Mutating a minibinder against an anaerobic ribonucleoside-triphosphate reductase activating protein

The starting design was a 72-residue minibinder aimed at this activating protein from Eubacteriales. All structures and binding outcomes here came from computation, and none was measured.

Target sequence: MININYSDLRKYDTSNGSGIGTSLFCSGCKFNCPFCFNKEAQDFNYKEPFTKEVEDRLISYAKDVHVNHVSLLGGEVFQQDLDIILNLVKRIKNEVNKPIYIWTGFLWSELMKDSKKIEILKYVDVVTDGRFEQDKKDLNLKFKGSSNQVTIDVQRSISVGKVVKFNWK

Starting binder: QSLFEKLMKNPEKRKEVEELLEIMKELKANQKKEEHHHFHHGGPPSYRRKAGEEIFAKLKVRIINILIEVLQ

This is the structural model for those sequences.
Amino acid sequence: MININYSDLRKYDTSNGSGIGTSLFCSGCKFNCPFCFNKEAQDFNYKEPFTKEVEDRLISYAKDVHVNHVSLLGGEVFQQDLDIILNLVKRIKNEVNKPIYIWTGFLWSELMKDSKKIEILKYVDVVTDGRFEQDKKDLNLKFKGSSNQVTIDVQRSISVGKVVKFNWK
Amino acid sequence: QSLFEKLMKNPEKRKEVEELLEIMKELKANQKKEEHHHFHHGGPPSYRRKAGEEIFAKLKVRIINILIEVLQ
């Protein structure tokens, strides 16, 4: 898996989902948002290659008894090599079997039009969709930055055929 | 007998305390990283800092309770 990079892999992270999770911050994003979290993370070549050894470390971290979920974010997860992302979420589900959370600048409606992204979402438990919008900023929102973003129960939403919101505990 | 000596006599509780301290150390390091960043898809730092502070406090309480168990 030599076609994606990552900027950080946190064994114990409380900032990206309820409780303690293992978080992977991928590098690269094409959205060019004016208030982007980290402009360096927009560069797909930023920091370190996501090798097999790093993937193995992520899996090992996520198995830790104190880790309750795996979060994928950083740049834009759905703008990476999607075969690599699909392999990763399958491996997390098969070898770790803990919830998977994704943050994306895509809207749910856009994700549902792309068969490869839908295939990935079949392994994902929660998605927070949408790009940060400064004029809708709300500092009290749980694990999202602006009110246009929706936290989505992925499996229920696919099953019912419409957005079912997820509530953080 | 000192708290240290009593803790050394219980390797499972010592390991649990060490694990909890490692978690707390990493959470503090991650908080410092987030203080230098603007927004990202995952949200502004104010709620995320509060969520982290609540977990950090629970870890402190768990450590204290382990130490009380060791002293009994």

The binder's helix 2 lay along target K11, Y12, T14 and H66. A histidine-rich loop followed, passing target R10 and F37 and reaching W103 and L139. Helix 3 rested on target S15, I20 and L141 through F143.

Round 1 tried H40S+H41P+P44S in the loop. H40 had touched target F37, H41 had met target W103, T104, G105 and Q149, and P44 had rested on target L139 and G145. Predicted affinity held level, so nothing was kept. S40 had no stable partner, P41 contacted target L73 and W103, and S44 hydrogen-bonded to the target's L139 backbone. The new contacts may have offset the lost ones.

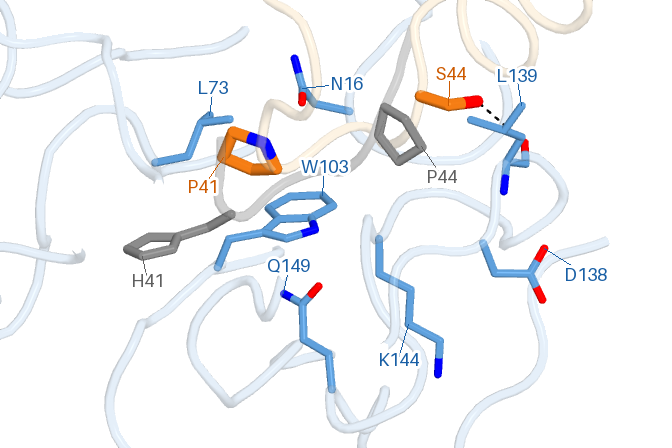
H41P and P44S near target L73, W103 and L139, with old side chains gray, new ones orange and target residues blue. In every panel, a dashed line is a polar contact in that particular model; the description keeps to bonds found in a majority of the models.

Round 2 brought L20V+P44W+Y47M. L20 had grazed target H66, P44 had sat on target L139 and G145, and Y47 had covered target L141, K142 and F143. The variant underperformed in silico. V20 lost contact, and M47 only brushed its surroundings. W44 reached additional target residues, F37, F132 and K137, but that apparently could not repay the lost tyrosine packing and binder H41's lost bond to target Q149.

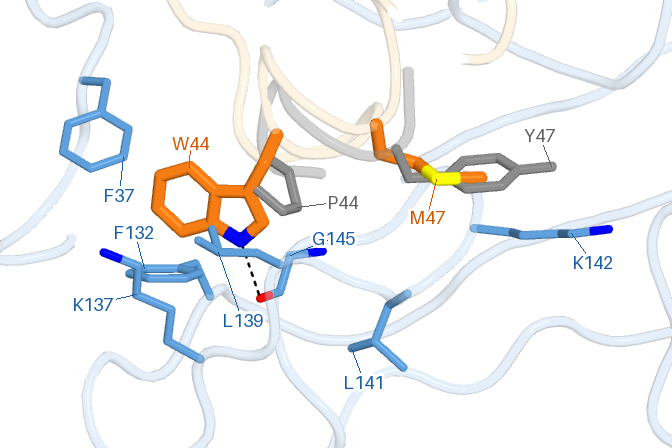
P44W and Y47M with target F37, F132, L139 and K142.

In round 3, E22V+K33F+S46L replaced a contact with target Y12, a salt bridge to target D8 and a hydrogen bond to the target's L139 backbone, respectively. Predicted affinity fell. F33 leaned on target R10, while V22 and L46 found no lasting partners. Polar groups had probably been traded for hydrophobic ones with little to bury against.

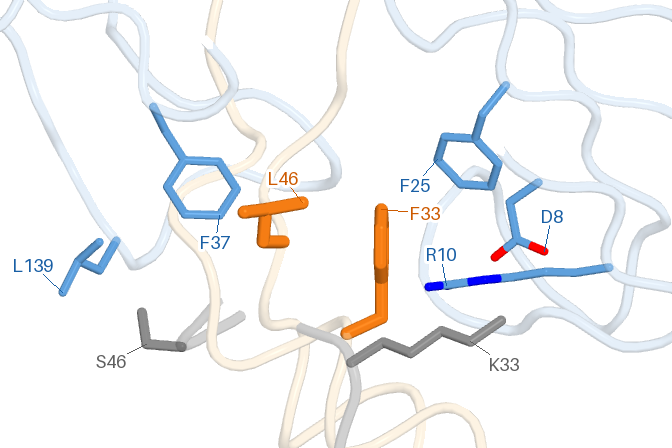
K33F and S46L with target D8, R10 and L139.

Round 4 tested E34Y+H40K+R48L. E34 had paired with target R10, H40 had touched target F37, and R48 had lain on target S15 and hydrogen-bonded to target N16. The set was predicted to be very harmful. The binder shifted, Y34 and K40 made no stable contact, and L48 sat on target S15 and F143. Binder E26 also left target K11, so the damage may have reflected the overall displacement.

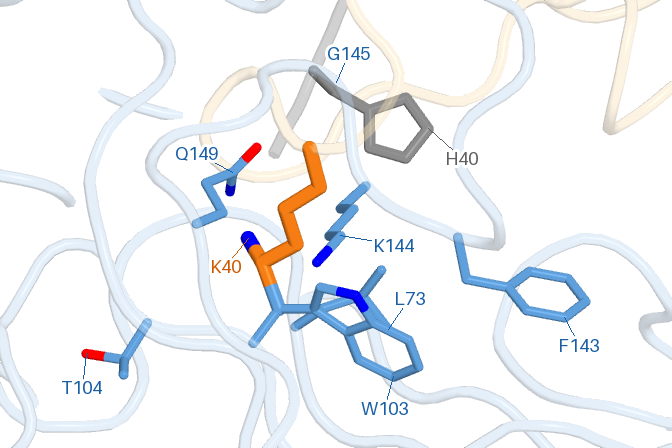
H40K with target W103, F143 and G145, the old binder overlaid on the new pose.

Round 5 was K33E+E34D+R48E. K33 and E34 had formed salt bridges with target D8 and R10, and R48 had engaged target S15 and N16. Predicted affinity barely moved, and the starting design stayed. E33 faced the like charge of target D8, D34 retained the bridge, and E48 hydrogen-bonded to the target's F143 backbone. Neither positive charge seemed essential.

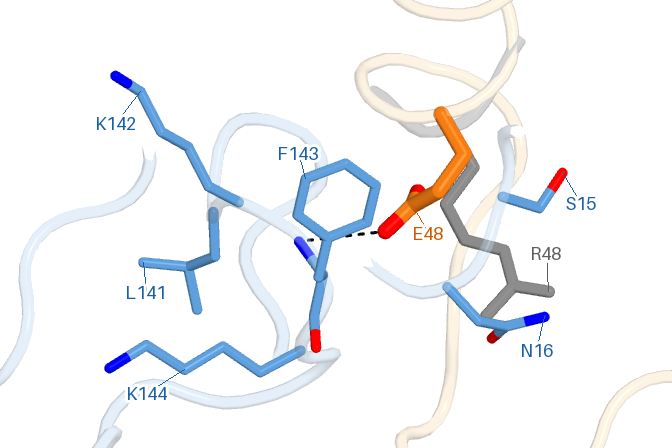
R48E with target S15, N16 and F143.

Round 6 combined I23V+H41P+Y47Q. I23 had nestled against target Y12 and H66, H41 against target W103 through G105 and Q149, and Y47 against target L141 through F143. This design underperformed in silico. V23 kept its partners, P41 held only target W103, and Q47 moved to target N140 and L141. H41P had been tolerated in round 1, which cast suspicion on the lost aromatic ring at 47 or the shorter side chain at 23.

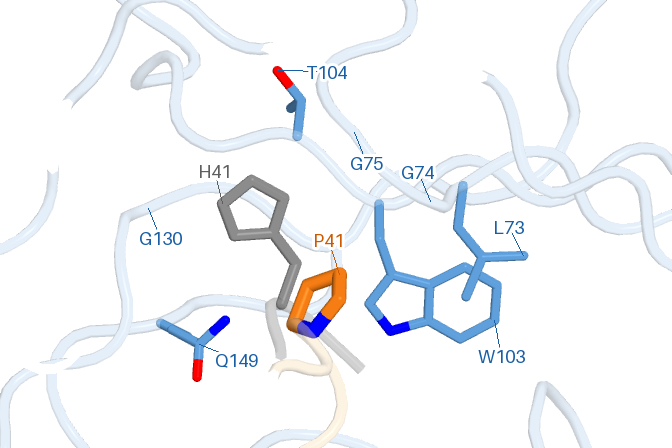
H41P with target W103, T104 and Q149.

Round 7 made H37F+H38R+H40V. These histidines had all bordered target F37, H38 only faintly. Predicted affinity dropped. None of the replacements held a contact, the binder moved, and its H41 lost target T104 and Q149. The histidines may have helped position the loop.

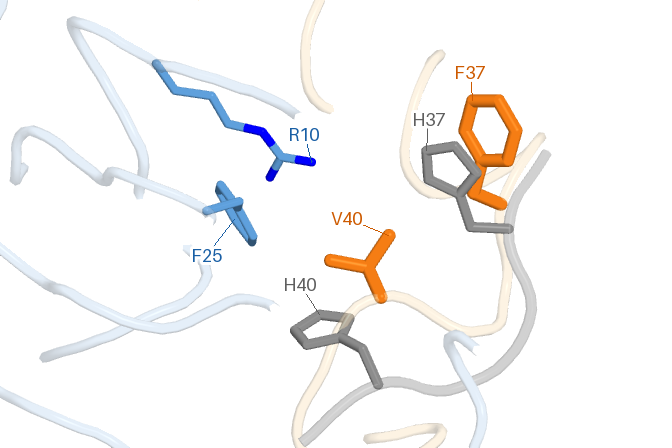
H40V and H37F with target R10 and F25, the old binder overlaid on the new pose.

Round 8 introduced I23V+E26G+I55L. I23 had touched target Y12 and H66, E26 had lain on target Y12 and hydrogen-bonded to the target's K11 backbone, and I55 had covered target T14, G19 and I20. Predicted affinity fell sharply. V23 and L55 kept the same partners, but G26 scarcely reached target Y12. Glycine was the likeliest cause, since it removes the bonding side chain and tends to destabilize helices.

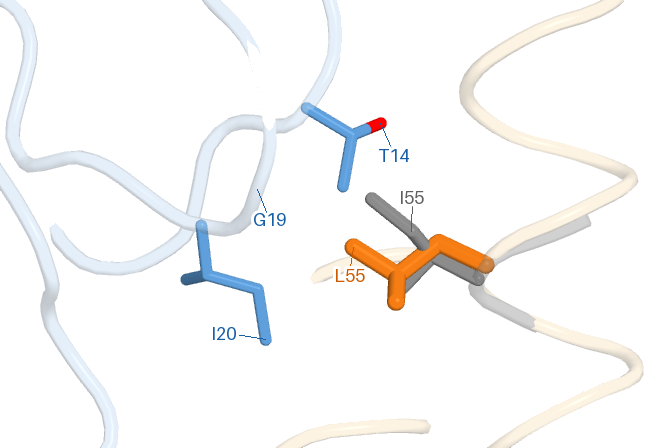
I55L with target T14, G19 and I20.

Round 9 tried E34D+G42T+P44S. E34 had paired with target R10, G42 had skimmed target N16, W103, F143 and K144, and P44 had rested on target L139 and G145. The variant outperformed the start in silico and became the best design so far. D34 added a hydrogen bond to target S15, and S44 bonded to the target's L139 backbone. T42 hydrogen-bonded to target N16 and fitted against target L73 and W103. Threonine, with both a hydroxyl and a methyl, plausibly filled space that glycine left empty, though no variant isolated it.

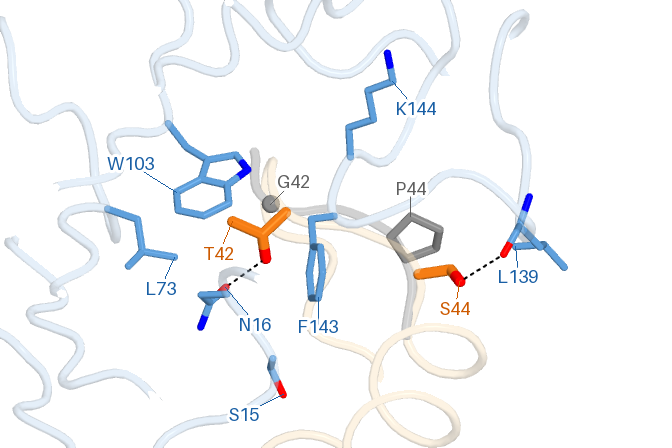
G42T and P44S with target N16, L73, W103 and L139.

Round 10 added H40S+H41R+G52F to that design. H40 had grazed target N38, H41 had contacted target W103 and Q149, and G52 had just reached target T14. Predicted affinity rose, and all three mutations were carried forward. S40 made a backbone hydrogen bond with target G145. R41 formed a salt bridge with target E76 and bonded to the target's G75 backbone, suggesting that a long, positive side chain suited this site. F52 hardly touched the target, so contacts did not explain any part it played.

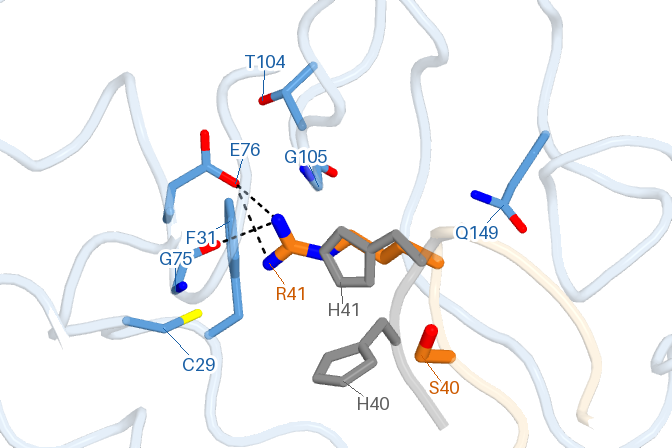
H41R and H40S with target G75, E76, T104 and Q149.

Round 11 tested D34N+G43R+Y47M. D34 had engaged target R10 and S15, G43 had skimmed target F143 through G145, and Y47 had covered target K142 and F143. The variant underperformed badly in silico. N34 kept hydrogen bonds to both partners, R43 lay on target S15 and F143, and M47 touched only target N140. Binder S40 lost target G145, and binder A51 lost target F143. Arginine may have crowded a turn that needed glycine, while methionine again failed to replace the ring.

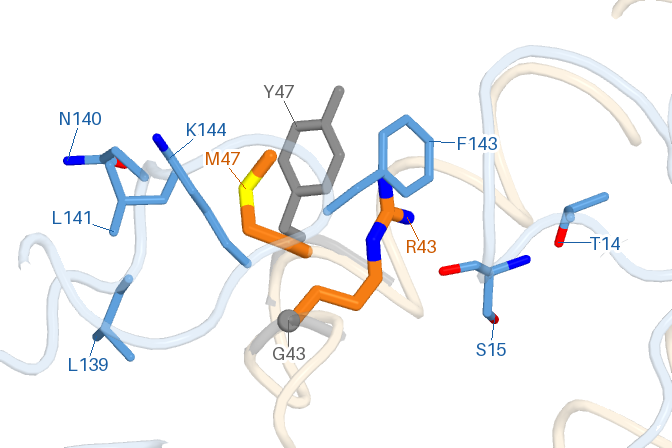
Y47M and G43R with target S15, N140 and F143.

In round 12, E26D+K33E+D34S altered residues that had bonded to the target's K11 and Y12 backbone, to target D8, and to target R10 and S15, respectively. The set was predicted to be harmless but no better, and was not kept. D26 retained only its contact with target Y12, E33 leaned on target R10, and S34 brushed target F37. Binder E35 took over the salt bridge to target R10, which probably cushioned the change.

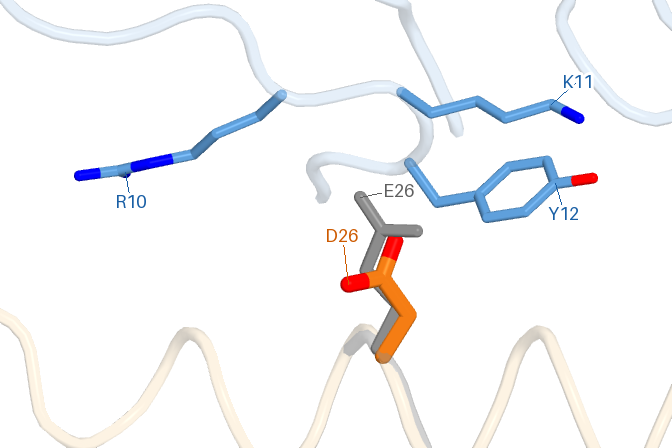
E26D with target R10, K11 and Y12.

Round 13 made L27T+D34K+Y47H. L27 had lain on target Y12 through T14, and Y47 on target K142 and F143. D34 had paired with target R10 but sat near the like charge of target D13. The set was predicted to be helpful and gave the new best design so far. T27 kept target Y12 and T14, and H47 preserved the tyrosine's contacts, as a flat ring might. K34 lay on target F37, while binder E35 bridged to target R10. Removing the repulsion may have helped, though it had also vanished in round 12 without a net gain.

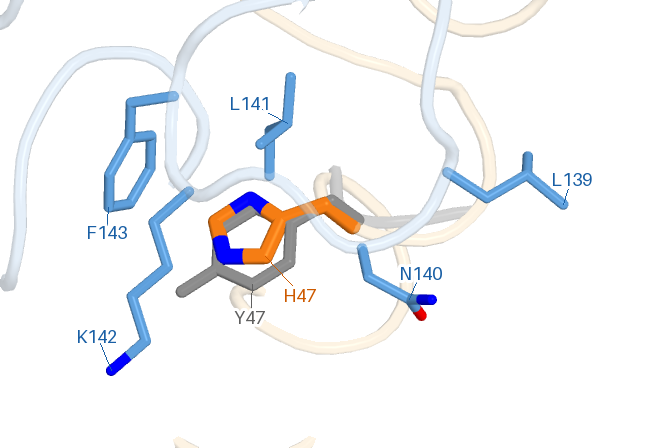
Y47H with target K142 and F143.

Round 14 applied E22A+G43A+F52P to that design. These residues had only grazed the target, at Y12, at F143 through G145, and at T14, respectively. Predicted affinity plunged. A22 and A43 had no stable contact, P52 still brushed target T14, and the binder shifted, separating its E35 from target R10. Backbone strain was a likely reason, since proline disrupts helices and alanine cannot turn as freely as glycine.

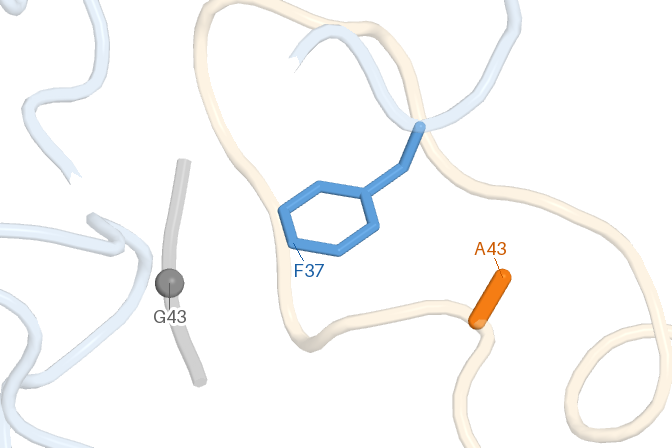
G43A with target F37, the old binder overlaid on the new pose.

Round 15 tried I23A+H38G+F39K. I23 had touched target Y12 and H66, H38 had rested on target F37, and F39 had sat among target F132, K137, L139 and G145. The combination was predicted to be severely harmful. A23 lost target H66, G38 lost contact, and K39 left its site and merely grazed target F37. Binder E26's bonds to the target backbone also disappeared. Removing so much packing, especially the phenylalanine's, probably loosened the interface.

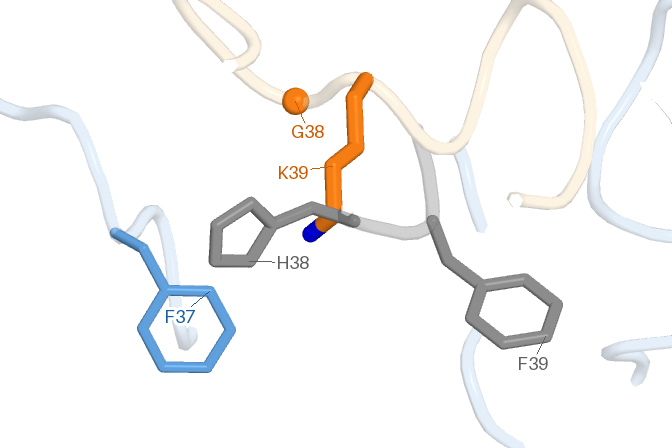
F39K and H38G with target F37, the old binder overlaid on the new pose.

The best design overall came from round 13 and carried L27T+E34K+H40S+H41R+G42T+P44S+Y47H+G52F. It far outperformed the start in silico, with a confidently modelled interface.

Final binder: QSLFEKLMKNPEKRKEVEELLEIMKETKANQKKKEHHHFSRTGSPSHRRKAFEEIFAKLKVRIINILIEVLQ

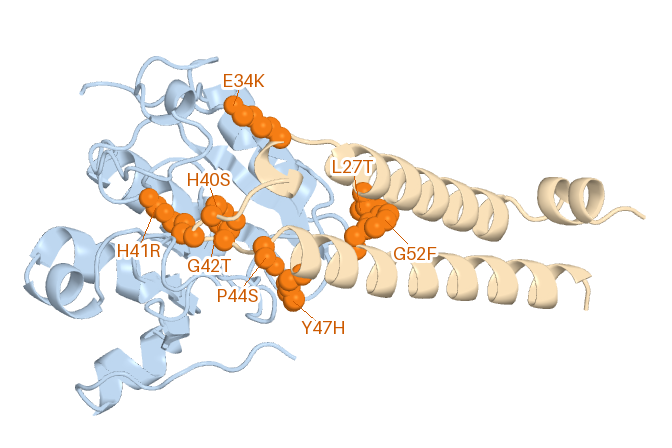
The final complex, with the target pale blue, the binder pale orange and side chains that differ from the start as orange spheres.

Mutations always came in groups, so preferences at single positions remained inferences. In the binder's loop, the predictions favored phenylalanine at 39 against target F132 and L139, arginine at 41 for target E76, threonine at 42 against target L73 and W103, and serines at 40 and 44, which bonded to the target backbone. They also favored an acid near target R10, at either 34 or 35. On the helices, they favored isoleucine at 23 and an acidic side chain at 26 beside target Y12, and an aromatic ring at 47 over target K142 and F143. I55 covered target T14 and I20 in every retained design. Charge at 33 and 48 appeared negotiable. The predictions argued against glycine or proline within the helices, replacing G43, flexible non-aromatic side chains at 47, and hydrophobic substitutions with nothing to pack against.